# Shaping a Nanobody Interface on a Phage Tail Protein

The target is a phage tail protein from Bacillales, or possibly one domain of it. The binder is a nanobody, a single antibody domain of 116 residues. Both are numbered sequentially along the chains shown here, not by an antibody scheme.

Target sequence: MKETFLVKHAVGGRAFIDTGKHPVPYTWEQQGEQWLFSVQMDQPEQIAELLKWKDELNVFVFQEFENEPTRKLWFYVSGDGVQFTEDKGELTIVATSNITYIPDQFSAQ

Starting binder sequence: QVQLVESGGGLVQPGGRLRLSCAASGFIDGILKMQWYRQSPGTERELVAAIASNGKMKDYGDSVKGRFTISRDNAKTTVYLEMNSLKPEDTATYYCSALVGLRNYWGRGTQVTVSS

The binding effects described below are plausible, but they are predictions, and the structures are computed too; nothing here has been measured.

## The site and the starting interface

The target's site combines strands and loops. The strands supply K8, N58, F60, W74, F75, Y76, I99, T100 and Y101. The loops supply the stretch from A10 to R14, along with I102, P103, D104, F106, S107 and Q109. The surface is therefore largely greasy and aromatic, with a basic residue, K8, on one side and an acidic one, D104, on another.

In the starting model, the binder's CDR2 covers W74 with A50, A52, M57 and D59. M57 also reaches Y76, as does K56. D59 forms a salt bridge with K8 and lies against F60, while the backbone of K58 hydrogen-bonds to N58. From CDR1, K33 rests on the target's I99 and Y101. In CDR3, L99 contacts Y101 and L102 contacts I102. The framework residue Y37 sits against D104.

Each round below makes one or two replacements in the baseline, the best design so far.

## Round 1: D29E and A52G

D29E in CDR1 and A52G in CDR2 are made together, and the variant is far less likely to bind, by the model. The baseline stays as it is. D29 has no steady contact with the target, whereas A52 rests on W74. The variant has no reliable predicted placement, so its contacts cannot be compared. Glycine lacks the small side chain that alanine sets against W74, which may contribute, but the pair cannot be separated.

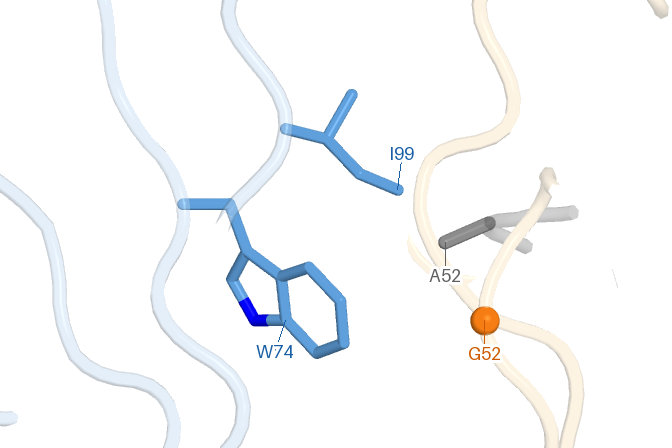
A52G in close-up, with the old side chain in gray, the new one in orange, and the target's W74 and I99 in blue. Only one of the repeated predictions is pictured each time, with dashes for its possible hydrogen bonds; the description keeps to bonds found in a majority of the models.

## Round 2: K33L and L99I

K33L in CDR1 and L99I in CDR3 are predicted to boost binding by a large margin, and the pair becomes the new baseline. Position 33 keeps its contacts with the target's I99 and Y101, and position 99 still lies against Y101. Elsewhere, the backbone of the binder's Y60 gains hydrogen bonds to K8 and to the backbone of A10. A likely reason is that leucine suits the greasy patch under position 33 better than a charged lysine does, though the share due to L99I is unknown.

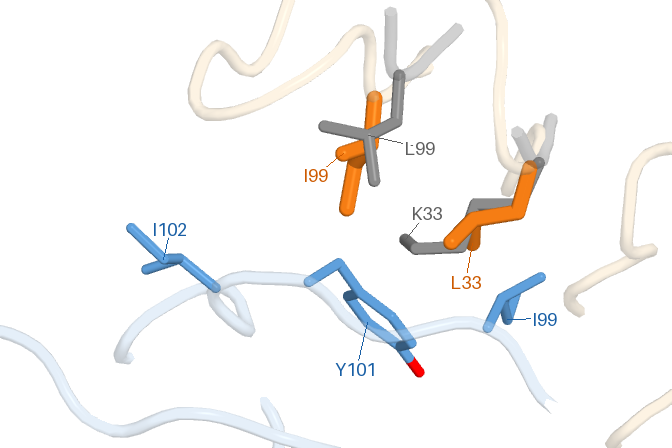
K33L and L99I in close-up, with the target's I99, Y101 and I102.

## Round 3: L33F and A50T

With L33F in CDR1 and A50T in CDR2, the design scores far below the baseline in the model, and neither replacement is kept. L33 covers the target's I99 and Y101, and A50 sits on W74. No dependable placement is predicted for the variant. Both new side chains are larger than the old ones, so crowding is a reasonable suspicion, but the round does not show which of them matters.

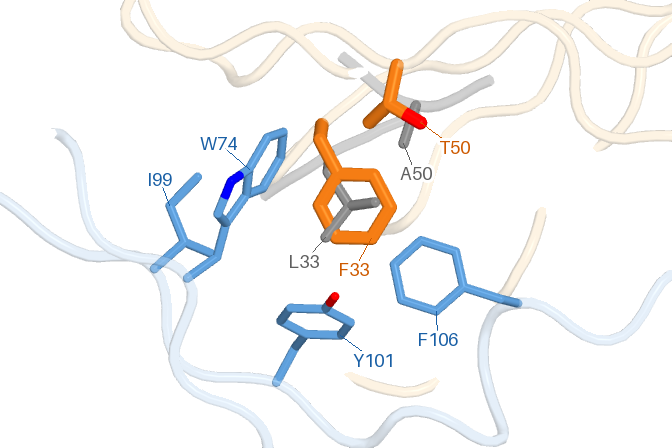
L33F and A50T in close-up, with the target's W74, I99, Y101 and F106.

## Round 4: A50S and D59P

Two CDR2 replacements, A50S and D59P, leave the design far less likely to bind, by the model, so the baseline is unchanged. A50 touches W74. D59 does more: it pairs with K8 in a salt bridge, hydrogen-bonds to N58, and lies against N58, F60 and W74. The variant's predicted position is too uncertain to read contacts from. Proline cannot supply the negative charge that K8 meets in the baseline, a probable handicap, although A50S may also contribute.

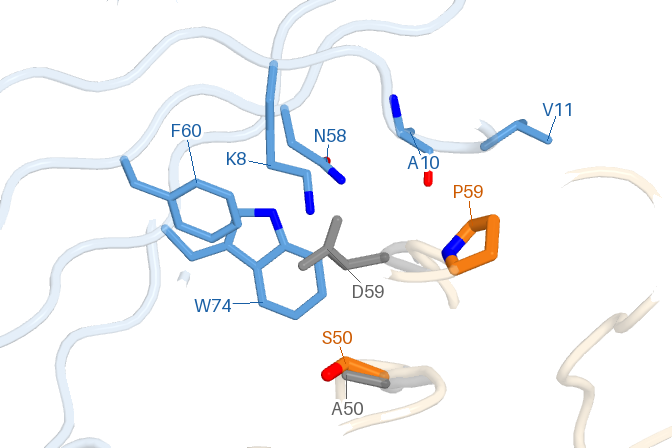
D59P and A50S, laid onto the earlier design's pose, with the target's K8, A10, V11, N58, F60 and W74.

## Round 5: N54L

N54L, in CDR2, is predicted to leave binding essentially unchanged, and the baseline is kept. Neither asparagine nor leucine makes a steady contact with the target here. The one recorded shift is at Y60, which now packs against the target's A10 but no longer shares a backbone hydrogen bond with it. Position 54 seems to lie outside the working interface, which would explain why such a large change in polarity matters so little.

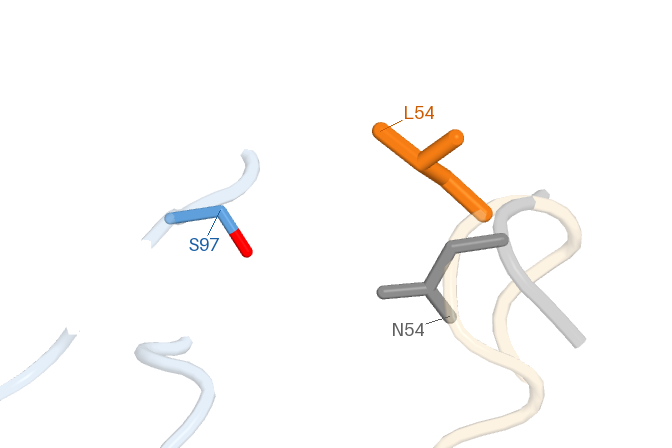
N54L in close-up, with the target's S97.

## Round 6: D59L

D59L, made alone, is predicted to diminish binding severely, and the baseline stands. Leucine still lies against F60 and W74, but the salt bridge with K8 and the hydrogen bond to N58 are gone. The binder also shifts, and the backbone of Y60 loses its hydrogen bond to K8. Because this is a single replacement, the effect belongs to position 59. Greasy contact alone apparently cannot make up for the missing negative charge beside K8.

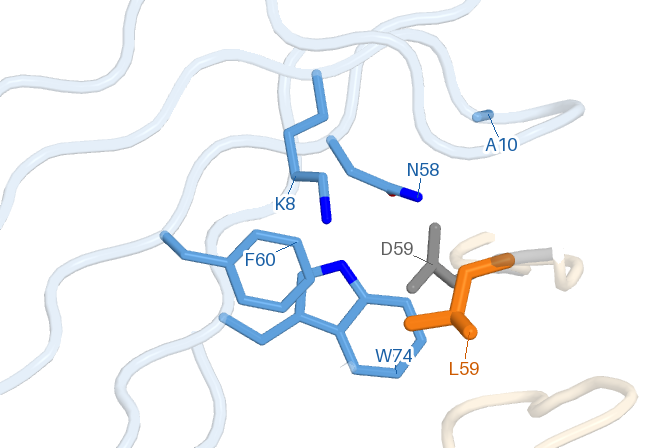
D59L in close-up, with the target's K8, A10, N58, F60 and W74.

## Round 7: N104H

N104H, in CDR3, scores above the baseline in the model and becomes the new one. The asparagine only grazes the target's D104. The histidine side chain hydrogen-bonds to the backbone of I102 and rests against P103, while the binder's L33 now also contacts W74. The larger side chain probably helps by reaching a loop that asparagine leaves almost untouched.

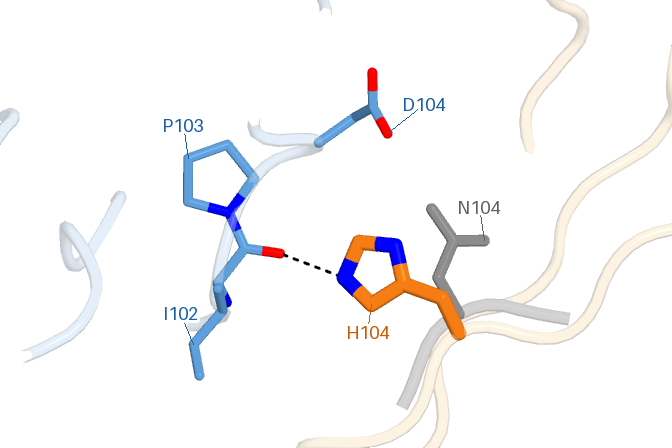
N104H in close-up, with the target's I102, P103 and D104.

## Round 8: L33F

L33F returns, this time alone, and the design is again far less likely to bind, by the model. The baseline remains. L33 lies on the target's W74, I99 and Y101. Phenylalanine touches W74, Y76, N98 and I99 but loses Y101, and the whole binder settles in a different pose. The target surface is aromatic here, yet the ring seems too bulky for the baseline arrangement.

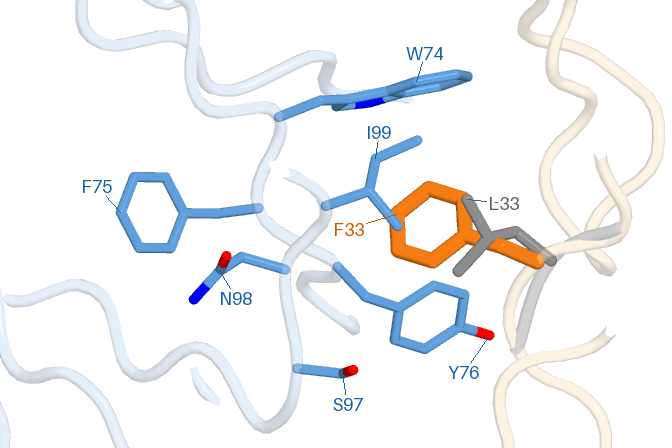
L33F, with the old binder laid onto the new pose and the target's W74, F75, Y76, S97, N98 and I99.

## Round 9: I99L

I99L, in CDR3, puts back the starting residue at this position, and the model places the design far below the baseline, which is retained. Leucine still packs against the target's Y101. The losses lie elsewhere: the binder's L33 no longer contacts the target's I99, and H104 leaves P103. Isoleucine and leucine are alike in size and greasiness, so the difference may lie in their shape. The contacts do not fully account for so large an effect.

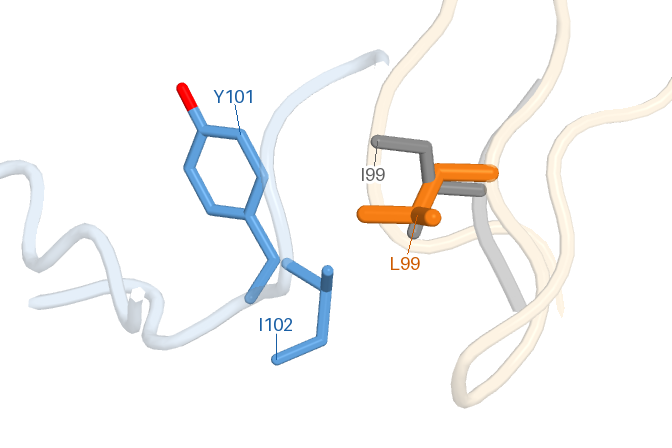
I99L in close-up, with the target's Y101 and I102.

## Round 10: L32A and L102N

L32A in CDR1 and L102N in CDR3 make the design less likely to bind, by the model, and the baseline carries on. L32 lightly touches the target's I99, T100 and Y101, and alanine keeps only the light touch on I99. N102 still contacts I102, as the leucine does. Contacts are also lost between L33 and the target's I99, and between the binder's K65 and G12. Both replacements give up greasy surface, a plausible cost, but their shares are unresolved.

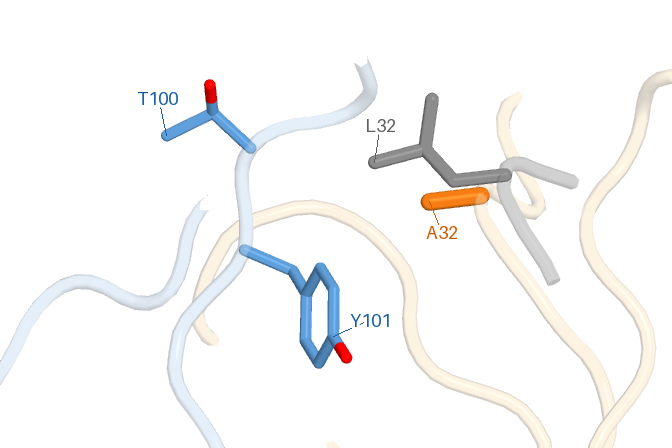
L32A in close-up, with the target's T100 and Y101.

## Round 11: I99D and H104W

I99D and H104W, both in CDR3, are together predicted to diminish binding greatly, so the baseline holds. I99 packs against the target's Y101. H104 hydrogen-bonds through its side chain to the backbone of I102 and rests on P103. The variant's placement cannot be trusted, so neither new residue has contacts to describe. Aspartate puts a charge where a greasy side chain met an aromatic ring, a likely difficulty, but the part played by H104W is unclear.

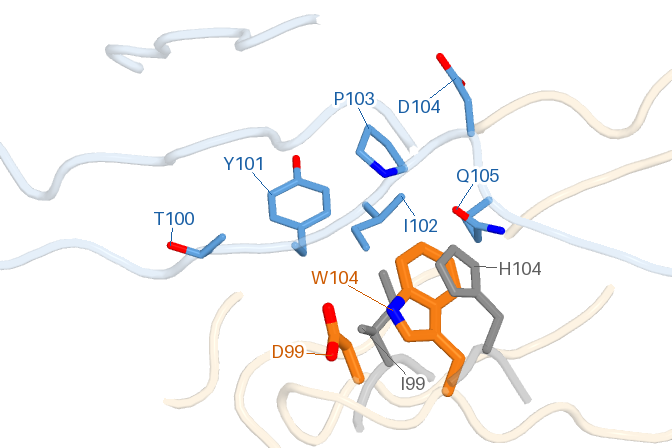
H104W and I99D in close-up, with the target's T100, Y101, I102, P103, D104 and Q105.

## Round 12: L32E and L33Y

L32E and L33Y change neighboring CDR1 positions, and the design scores far below the baseline in the model. It is not carried forward. The new residues find plenty to hold: E32 packs against Y76 and hydrogen-bonds to T96 and S97, while the side chain of Y33 hydrogen-bonds to the backbone of W74 and Y76 and lies against W74, Y76, S97, N98 and I99. But these contacts belong to a different pose. New polar bonds evidently do not guarantee a favorable prediction, perhaps because the bulkier, more polar pair no longer suits the original arrangement.

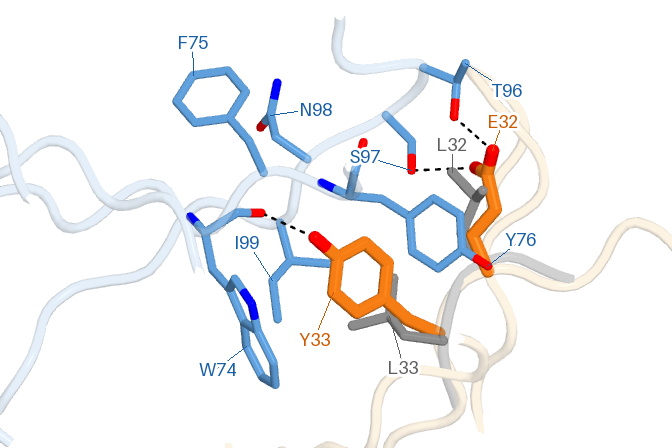
L33Y and L32E, with the old binder laid onto the new pose and the target's W74, F75, Y76, T96, S97, N98 and I99.

## Round 13: A52K and D59P

A52K and D59P, both in CDR2, leave the design far less likely to bind, by the model, and the baseline is untouched. A52 lightly touches the target's W74 and I99. D59 again holds K8 by a salt bridge, hydrogen-bonds to N58, and packs on F60 and W74. The variant gets no dependable placement. As in Round 4, proline removes the charge that answers K8, which probably hurts, though the long, charged lysine at position 52 may share the blame.

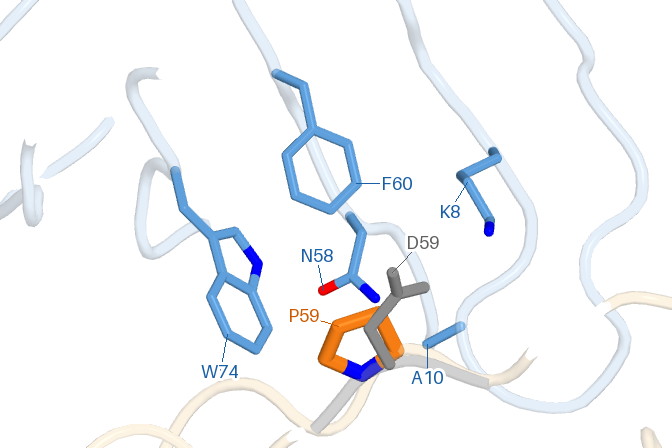
D59P, laid onto the earlier design's pose, with the target's K8, A10, N58, F60 and W74.

## Round 14: A52E and I99A

A52E in CDR2 and I99A in CDR3 are predicted to diminish binding, plainly though not drastically, so the baseline persists. E52 packs against the target's I99, while A99 only brushes Y101. There are gains: L32 packs on Y101, Y37 hydrogen-bonds to S107, and the H104 side chain bonds to the backbone of D104. Against these, L33 loses W74, Y37 loses its packing on D104, and the Y60 backbone loses K8. Alanine may simply be too small to cover Y101 well, but A52E is not ruled out as a cause.

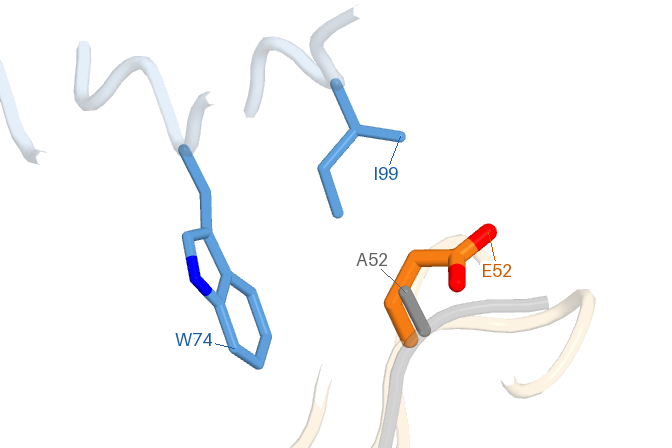
A52E in close-up, with the target's W74 and I99.

## Round 15: A52F and M57W

A52F and M57W enlarge two CDR2 side chains, and the result is far less likely to bind, by the model. The baseline continues. A52 only skims the target's W74 and I99, while M57 packs against W74, F75 and Y76. The model finds no reliable position for the variant. Two bulky rings may be too much for the space above W74, though the round cannot say whether either alone would be tolerated.

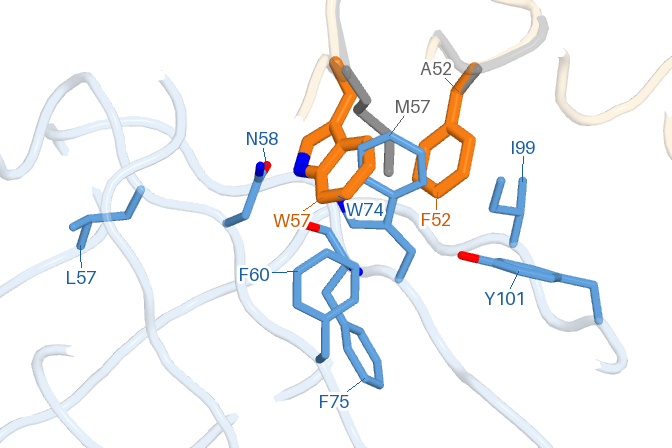
M57W and A52F, laid onto the earlier design's pose, with the target's L57, N58, F60, W74, F75, I99 and Y101.

## Round 16: L32M and H104R

L32M in CDR1 and H104R in CDR3 are together predicted to boost binding, and the pair becomes the new baseline. M32 keeps the light touches on the target's I99, T100 and Y101. The R104 side chain keeps the hydrogen bond to the backbone of I102 but packs against D104 instead of P103. The backbone of L47 also gains a hydrogen bond to Q109. Arginine's positive charge suits the acidic D104, a likely benefit, though L32M is not tested separately.

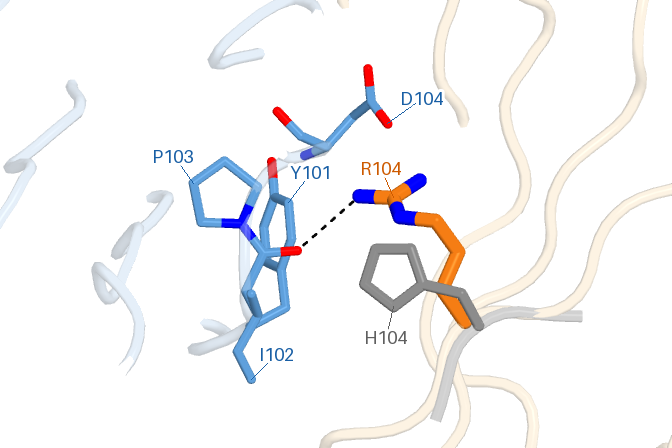
H104R in close-up, with the target's Y101, I102, P103 and D104.

## Round 17: Q35I and R104N

Q35I in CDR1 and R104N in CDR3 put the design far below the baseline in the model, and neither is kept. Q35 lightly touches Y101 and Q109, and isoleucine keeps only Y101. N104 loses the hydrogen bond to I102 and merely grazes I102, P103 and D104. L33 also loses the target's I99, despite new contacts from Y37 to the backbone of Q109 and from M57 to I99. Asparagine is shorter than arginine and uncharged, which probably weakens the hold on this loop, but Q35I may contribute.

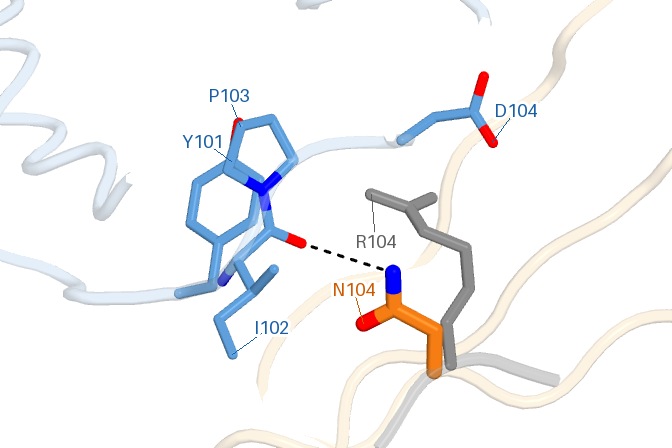
R104N in close-up, with the target's Y101, I102, P103 and D104.

## Round 18: D59K

D59K, a single CDR2 replacement, is predicted to diminish binding drastically, and the baseline stays. The aspartate's salt bridge with K8, its hydrogen bond to N58, and its packing on N58, F60 and W74 have no readable counterpart, since the variant lacks a trustworthy placement. Lysine reverses the charge at this position, so repulsion from the target's K8 is the natural inference.

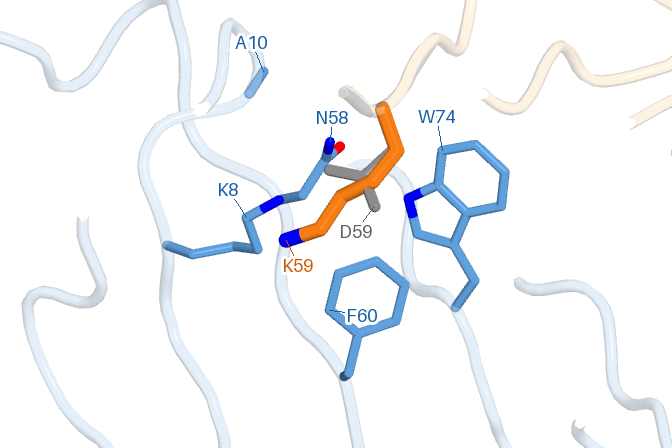
D59K, laid onto the earlier design's pose, with the target's K8, A10, N58, F60 and W74.

## The final design

The best design is the baseline from Round 16. It differs from the start by L32M, K33L, L99I and N104R, and it is far more likely to bind than the starting design, by the model.

Final binder sequence: QVQLVESGGGLVQPGGRLRLSCAASGFIDGIMLMQWYRQSPGTERELVAAIASNGKMKDYGDSVKGRFTISRDNAKTTVYLEMNSLKPEDTATYYCSAIVGLRRYWGRGTQVTVSS

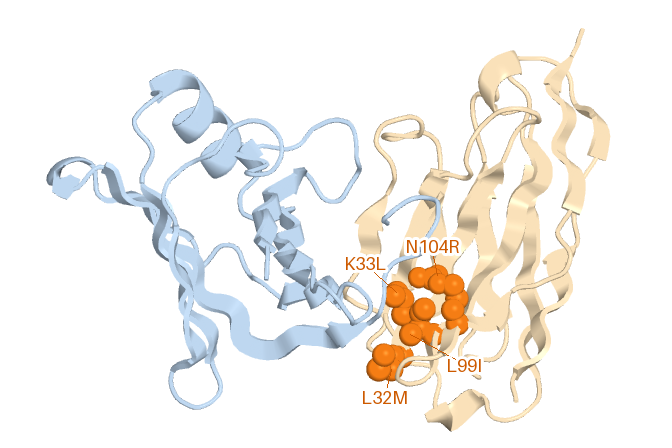
The whole final complex, with the target in pale blue, the binder in pale orange, and the side chains that differ from the start shown as orange spheres.

## What this target wants from a binder

The predictions most clearly favor an aspartate at position 59, where it meets K8 and N58 beside F60 and W74. Leucine and lysine each fail there alone in the model, and proline fares no better in two pairings.

At position 33, they favor a mid-sized greasy side chain over W74, I99 and Y101. Phenylalanine is strongly disfavored even alone, and tyrosine does poorly alongside L32E. Position 99 favors isoleucine against Y101: leucine alone is heavily penalized, while alanine and aspartate lose ground in pairs.

Position 104 favors a side chain that can reach the loop from I102 to D104. Histidine helps by itself, and arginine, with its charge facing D104, looks better still, though it arrives with L32M. Asparagine appears too short.

Around W74, small residues at positions 50 and 52 look like the safer choice, since every replacement tried there accompanies a predicted loss, always with a second change. Position 54 appears free to vary. What the predictions advise against is bulk at position 33, loss of the negative charge facing K8, and trust in new contacts when the pose itself has moved.